# Designing a minibinder for a Gillisia putative signal transducing protein

Target sequence: MNFITVFSTPNSFQIAIIRNLFDMEGIAYRIFDDVMNSAAGIAGLGNHGVRVQVSEDDYIKARYIIDKAEF

Starting minibinder: SEAEKEFKRLLRIQKRFIQKFIKLTKLGGNSGVFEYEDAEEFVRILDEISNLIREFRRTKDPKVLEEIEGKLDELDDVVKRMEEAYEESQ

Here is the predicted structure of the unmutated complex.
């Protein structure tokens, strides 16, 4: 089962919300925090701080959930 | 089943609180009235509810639904504080 990135954000509130929305729908996800890049100040090249991945099978549903949140 | 109907009802309530939180953080952030500690409390409670959702899916124990409902009462209190702060800033 392949996991692919569906969303990236430096905003920890958005990450907490996405985790909860996916738990409500029973979508399996993985969270990757690029702490080394953030700690080095290069960062996470700011814009990509934390990546959220879902399975390929869940990608369309996960994208819909994120779009409907209207961050 | 009765437990699954109650679970879906609680999830709908939770989704409304999330939508209110997103809107309030946008409005409050623009006007400078955003209370960071309230937002931290909201997401802390939300993480607790996420754990309870996963527990209910695993166990189907109706007592877990009672715990979720109690946490939703706590979310309601946080959202009310954020709404009042925003209204008073207008």
């Amino acid at each position: 089962m392949n996991f692919i990135t569906v969303f990236s954000t430096p905003n920890s509130f958005q990450i907490a919300i996405i985790r909860n929305l996916f738990d409500m729908e029973g979508i399996a996800y993985r969270i990757f925090d690029d702490v080394m890049n953030s700690a080095a100040g290069i960062a996470g090249l700011g814009n990509h701080g934390v990546r959220v991945q879902v399975s390929e099978d869940d990608y369309i549903k996960a994208r819909y959930i994120i779009d409907k949140a209207e961050f | 089943s009765e437990a699954e109907k109650e679970f879906k009802r609680l999830l709908r309530i939770q989704k409304r609180f999330i939508q209110k939180f997103i809107k309030l953080t946008k409005l409050g952030g623009n006007s400078g009235v955003f209370e960071y500690e309230d937002a931290e409390e909201f997401v802390r409670i939300l993480d607790e509810i996420s754990n309870l959702i996963r527990e209910f899916r695993r166990t189907k124990d109706p007592k877990v639904l009672e715990e979720i409902e109690g946490k939703l009462d706590e979310l309601d209190d946080v959202v009310k504080r954020m709404e009042e702060a925003y209204e008073e800033s207008q």

Every structure here was computed, and every binding outcome was inferred from those models rather than measured.

## The central contacts around target I17 and N20

The first design changed the starting binder, its parent, from V to L at position 43 and S to H at position 50. Predicted affinity fell sharply. In the parent's second helix, V43 lay against target F13 and A16, while S50 hydrogen-bonded to target N20 and D23. The edited binder could not be placed reliably, so crowding by the larger side chains remained only a possible explanation.

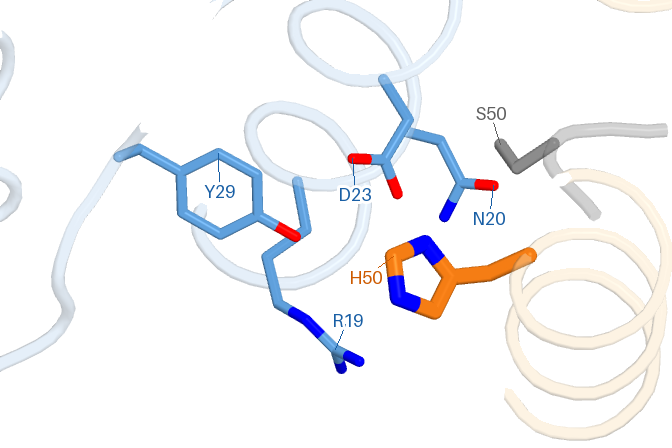
S to H at position 50, with the old side chain gray, the new one orange, and target R19, N20, D23 and Y29 blue. These views use one predicted model apiece and draw its polar contacts as dashes; the discussion ignores those that don't recur across predictions.

With I to M at position 18 and L to I at position 46, predicted affinity fell. Binder I18, in the first helix, had only grazed the target, whereas methionine rested against target I17 and N20. Binder position 46 kept target N20 but exchanged I17 for A16. Isoleucine branches closer to the backbone than leucine, which may have spoiled the fit.

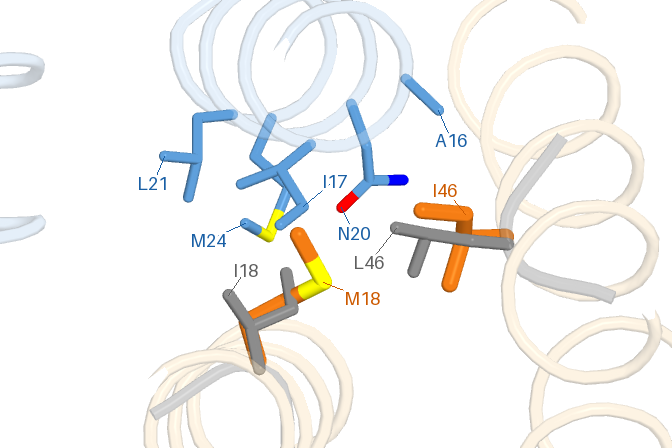
I to M at position 18 and L to I at position 46, near target A16, I17 and N20.

The next design combined I to L at position 18, K to F at position 26 and R to K at position 54, and predicted affinity fell. Binder L18 reached target I17 and L21, and binder K54 preserved the salt bridge to target D23. Phenylalanine, however, lost lysine's hydrogen bond to the target E70 backbone and its contact with F71, a plausible cost.

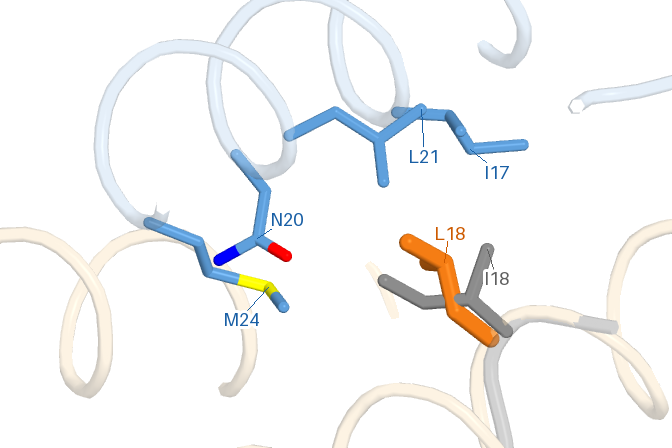
I to L at position 18, beside target I17 and L21.

Predicted affinity fell after I to F at position 18 and I to Q at position 49. The new ring covered target I17, N20 and L21, and the glutamine hydrogen-bonded to N20. Although binder S50 stopped resting against target D23, contacts were mostly gained, so they did not readily explain the result.

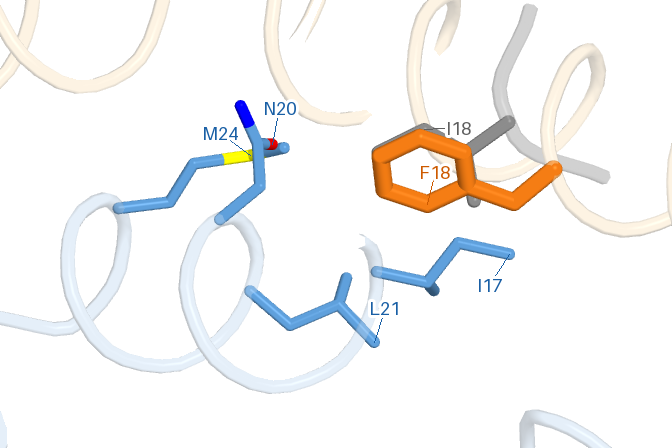
I to F at position 18, beside target I17, N20 and L21.

Pairing I to L at position 22 with V to F at position 43 brought a steep fall in predicted affinity. Binder position 22 lost target A69, while the phenylalanine added target I17. Elsewhere, binder K26 and Y36 lost their packing against target F71 and F13, respectively, suggesting that the new shapes disturbed how both helices sat.

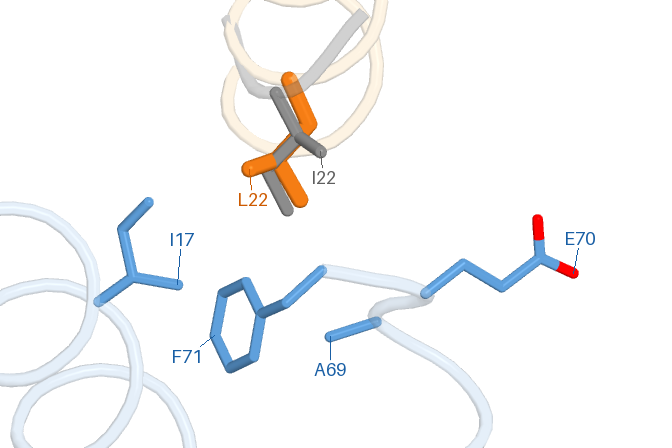
I to L at position 22, near target I17, A69 and F71.

## The flanks around target M24, F71 and F13

A design with L to F at position 11 and D to E at position 47 left predicted affinity about unchanged. Binder F11 retained target M24 and also reached E25. The longer acid gave up the salt bridge to target R19, and binder S50 lost its hold on target D23. Either gains offset losses, or these contacts mattered little.

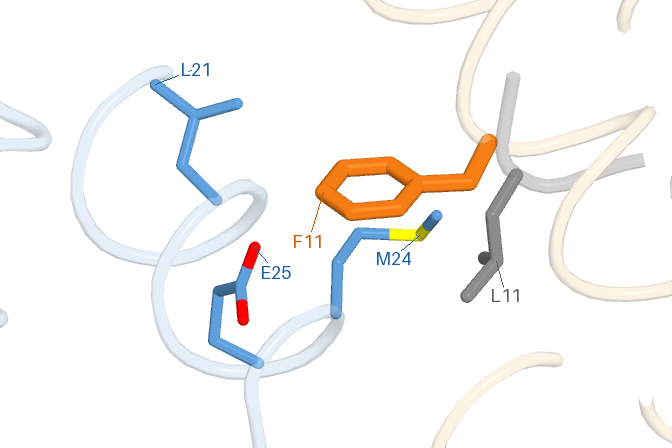
L to F at position 11, beside target M24 and E25.

When K to H at position 26, L to N at position 46 and R to K at position 57 came together, predicted affinity fell markedly. Binder K57 kept the hydrogen bonds to the target backbone at D23 and M24, while binder H26 bonded to the backbone of target F71 instead of E70. Binder N46 lost target I17. A polar amide probably suited that hydrophobic neighbour poorly, though this edit was not isolated.

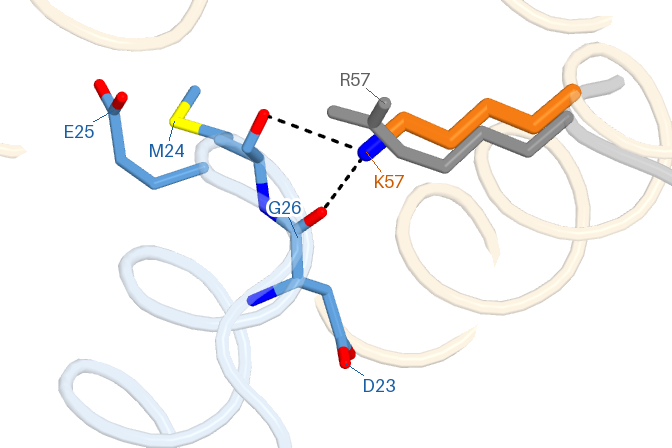
R to K at position 57, near target D23 and M24.

Predicted affinity held roughly steady with A to Q at position 39, E to I at position 40 and I to V at position 49. Binder positions 39 and 40 still met target F13, and binder position 49 still only brushed target N20. The surroundings of the target's ring apparently tolerated varied chemistry.

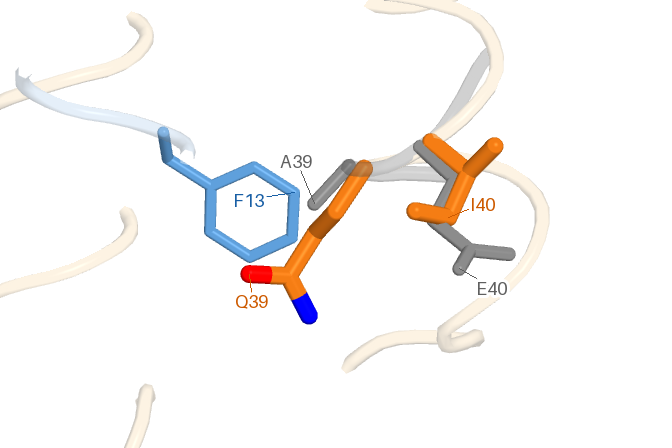
A to Q at position 39 and E to I at position 40, around target F13.

The edits V to Y at position 43 and S to N at position 50 made predicted affinity fall sharply. No dependable binding arrangement emerged, leaving the new contacts unknown. As in the first design, compact residues facing target A16 and N20 had been enlarged together, which suggested limited room at one or both sites.

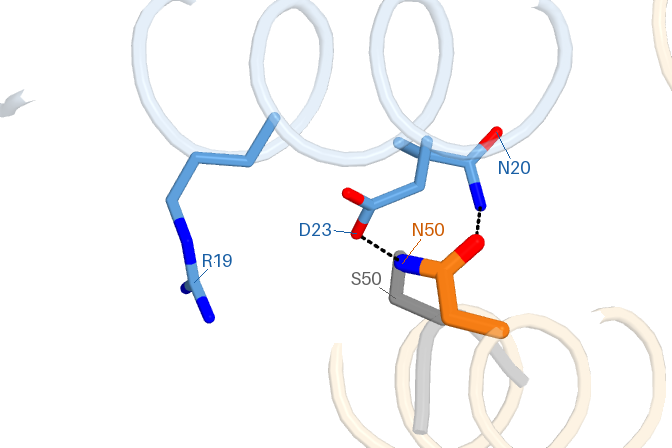
S to N at position 50, near target R19, N20 and D23.

Another design carried I to M at position 22, K to E at position 26 and R to K at position 54. Its predicted affinity fell far below the parent's. Methionine lost target A69, and glutamate had no lasting contact where lysine had engaged target E70 and F71. Repulsion between the two glutamates may have contributed. Binder position 54 kept its salt bridge to target D23.

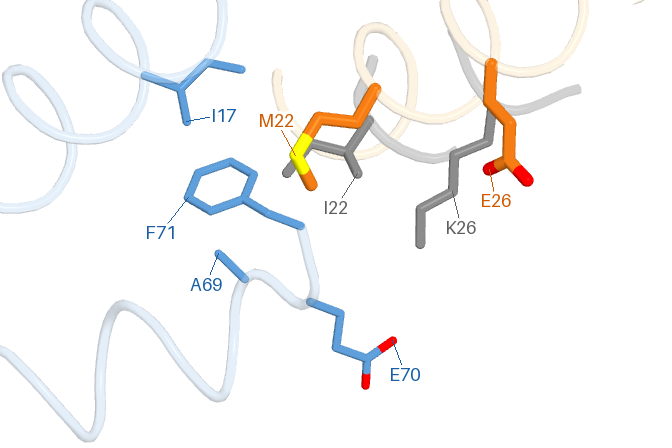
I to M at position 22 and K to E at position 26, beside target A69, E70 and F71.

After Q to H at position 14, I to L at position 53 and R to L at position 54, predicted affinity fell. Histidine maintained the hydrogen bond to target N20, and binder L53 made firmer contact with target D23 and M24. Binder L54 could not form arginine's salt bridge to target D23, a loss that may have outweighed the added packing.

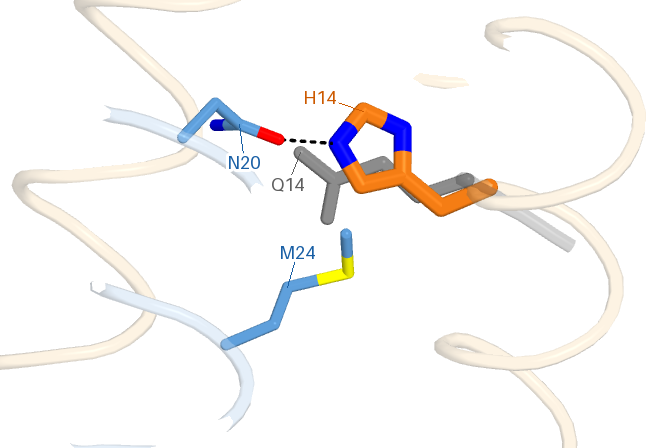
Q to H at position 14, beside target N20 and M24.

Combining K to Q at position 26, Y to W at position 36 and D to L at position 47 scarcely moved predicted affinity. Glutamine preserved the hydrogen bond to the target E70 backbone, suggesting that a positive charge was unnecessary there. Tryptophan stayed against target F13, while leucine traded the salt bridge with target R19 for contact with A16. The starting binder remained the parent.

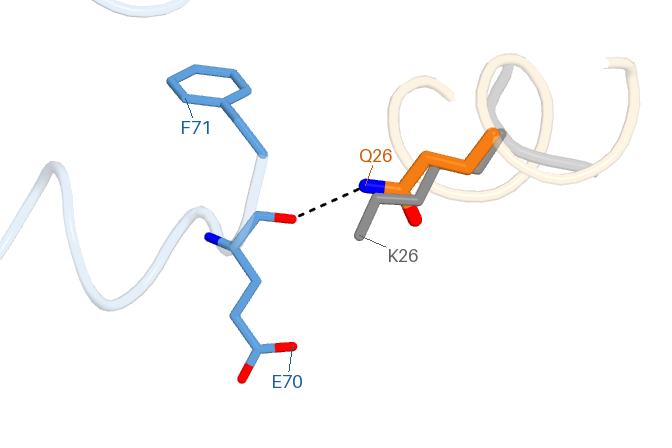
K to Q at position 26, near target E70 and F71.

## The polar patch at target N20 and D23

With K to L at position 15, S to T at position 50 and K to R at position 63, predicted affinity rose. Threonine kept serine's hydrogen bond to target N20, lost the one to D23, and nestled against both residues, perhaps helped by its extra methyl group. Binder L15 gained only a glancing contact with target L21, and binder R63, in the third helix, had no persistent contact. All three edits were carried forward in the new parent.

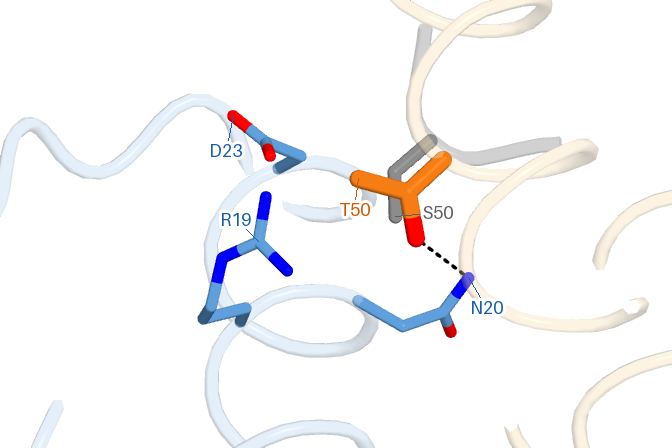
S to T at position 50, beside target R19, N20 and D23.

Against this parent, T to S at position 50 and R to A at position 57 produced a fall in predicted affinity. Serine still hydrogen-bonded to target N20 but lacked threonine's packing against N20 and D23. Alanine lost the hydrogen bond to the target M24 backbone, and binder R54 lost one to target Y29. Any of these losses could have mattered.

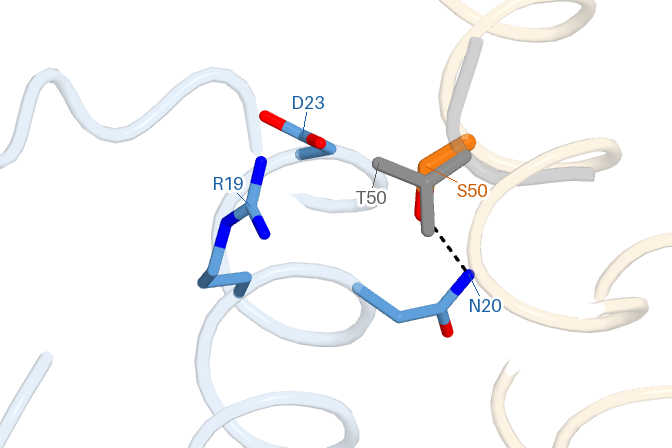
T to S at position 50, near target R19, N20 and D23.

The following design joined V to I at position 43, T to S at position 50 and R to K at position 58. Predicted affinity fell. Isoleucine retained target F13 and A16, although binder F34 slipped off that ring, and binder position 58 remained without stable contacts. Serine again lost threonine's packing. Both reversions thus pointed to a benefit from threonine without isolating it.

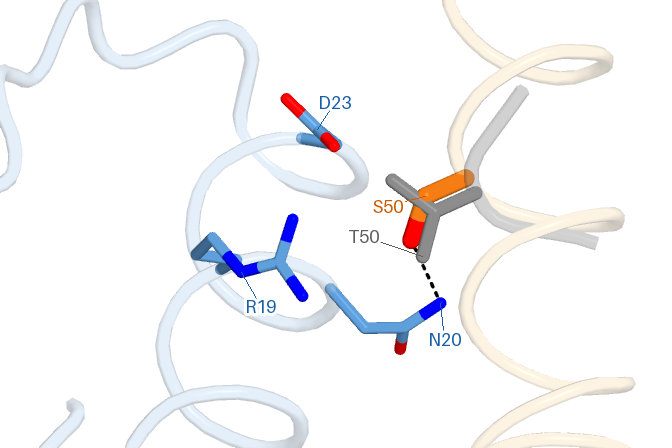
T to S at position 50, alongside target R19, N20 and D23.

Predicted affinity rose with Q to N at position 14 and E to Y at position 40. The shorter amide kept its hydrogen bond to target N20, and tyrosine, like glutamate, lay against target F13. Binder I18 also settled onto target N20 and L21. Aromatic packing, a closer fit of the first helix, or both may have helped. Both edits were kept.

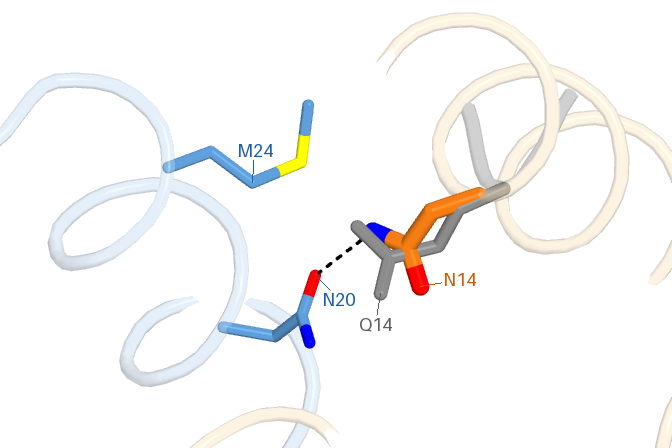
Q to N at position 14, beside target N20 and M24.

## The whole interface

That design was the best overall, with a confidently modelled interface and predicted affinity far above the starting binder's. It carried the new residues N14, L15, Y40, T50 and R63.

Final minibinder: SEAEKEFKRLLRINLRFIQKFIKLTKLGGNSGVFEYEDAYEFVRILDEITNLIREFRRTKDPRVLEEIEGKLDELDDVVKRMEEAYEESQ

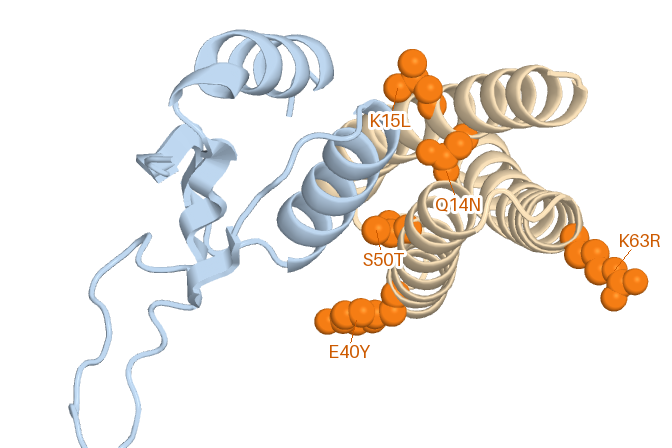
The final complex, with the target pale blue, the binder pale orange and side chains that differ from the start as orange spheres.

Because edits always came in groups, preferences at single positions remained inferences. At the centre, the predictions favored compact hydrogen-bonding partners for target N20, namely binder N14 and T50. Around them, they favored hydrophobic side chains: binder L11 against target M24, binder I18 against target L21, binder F21, I22 and L46 around target I17, and binder Y40 and V43 against target F13. At the edges, they favored a positive residue at binder position 54 for target D23, and hydrogen-bond donors at binder positions 26 and 57 for the target backbone.

Binder positions 36, 39 and 47 appeared tolerant. The predictions disfavored designs that enlarged binder V43, put histidine or asparagine at position 50, replaced I18, I22 or L46, or lost the hydrogen bond to the target E70 backbone, even when new contacts formed elsewhere.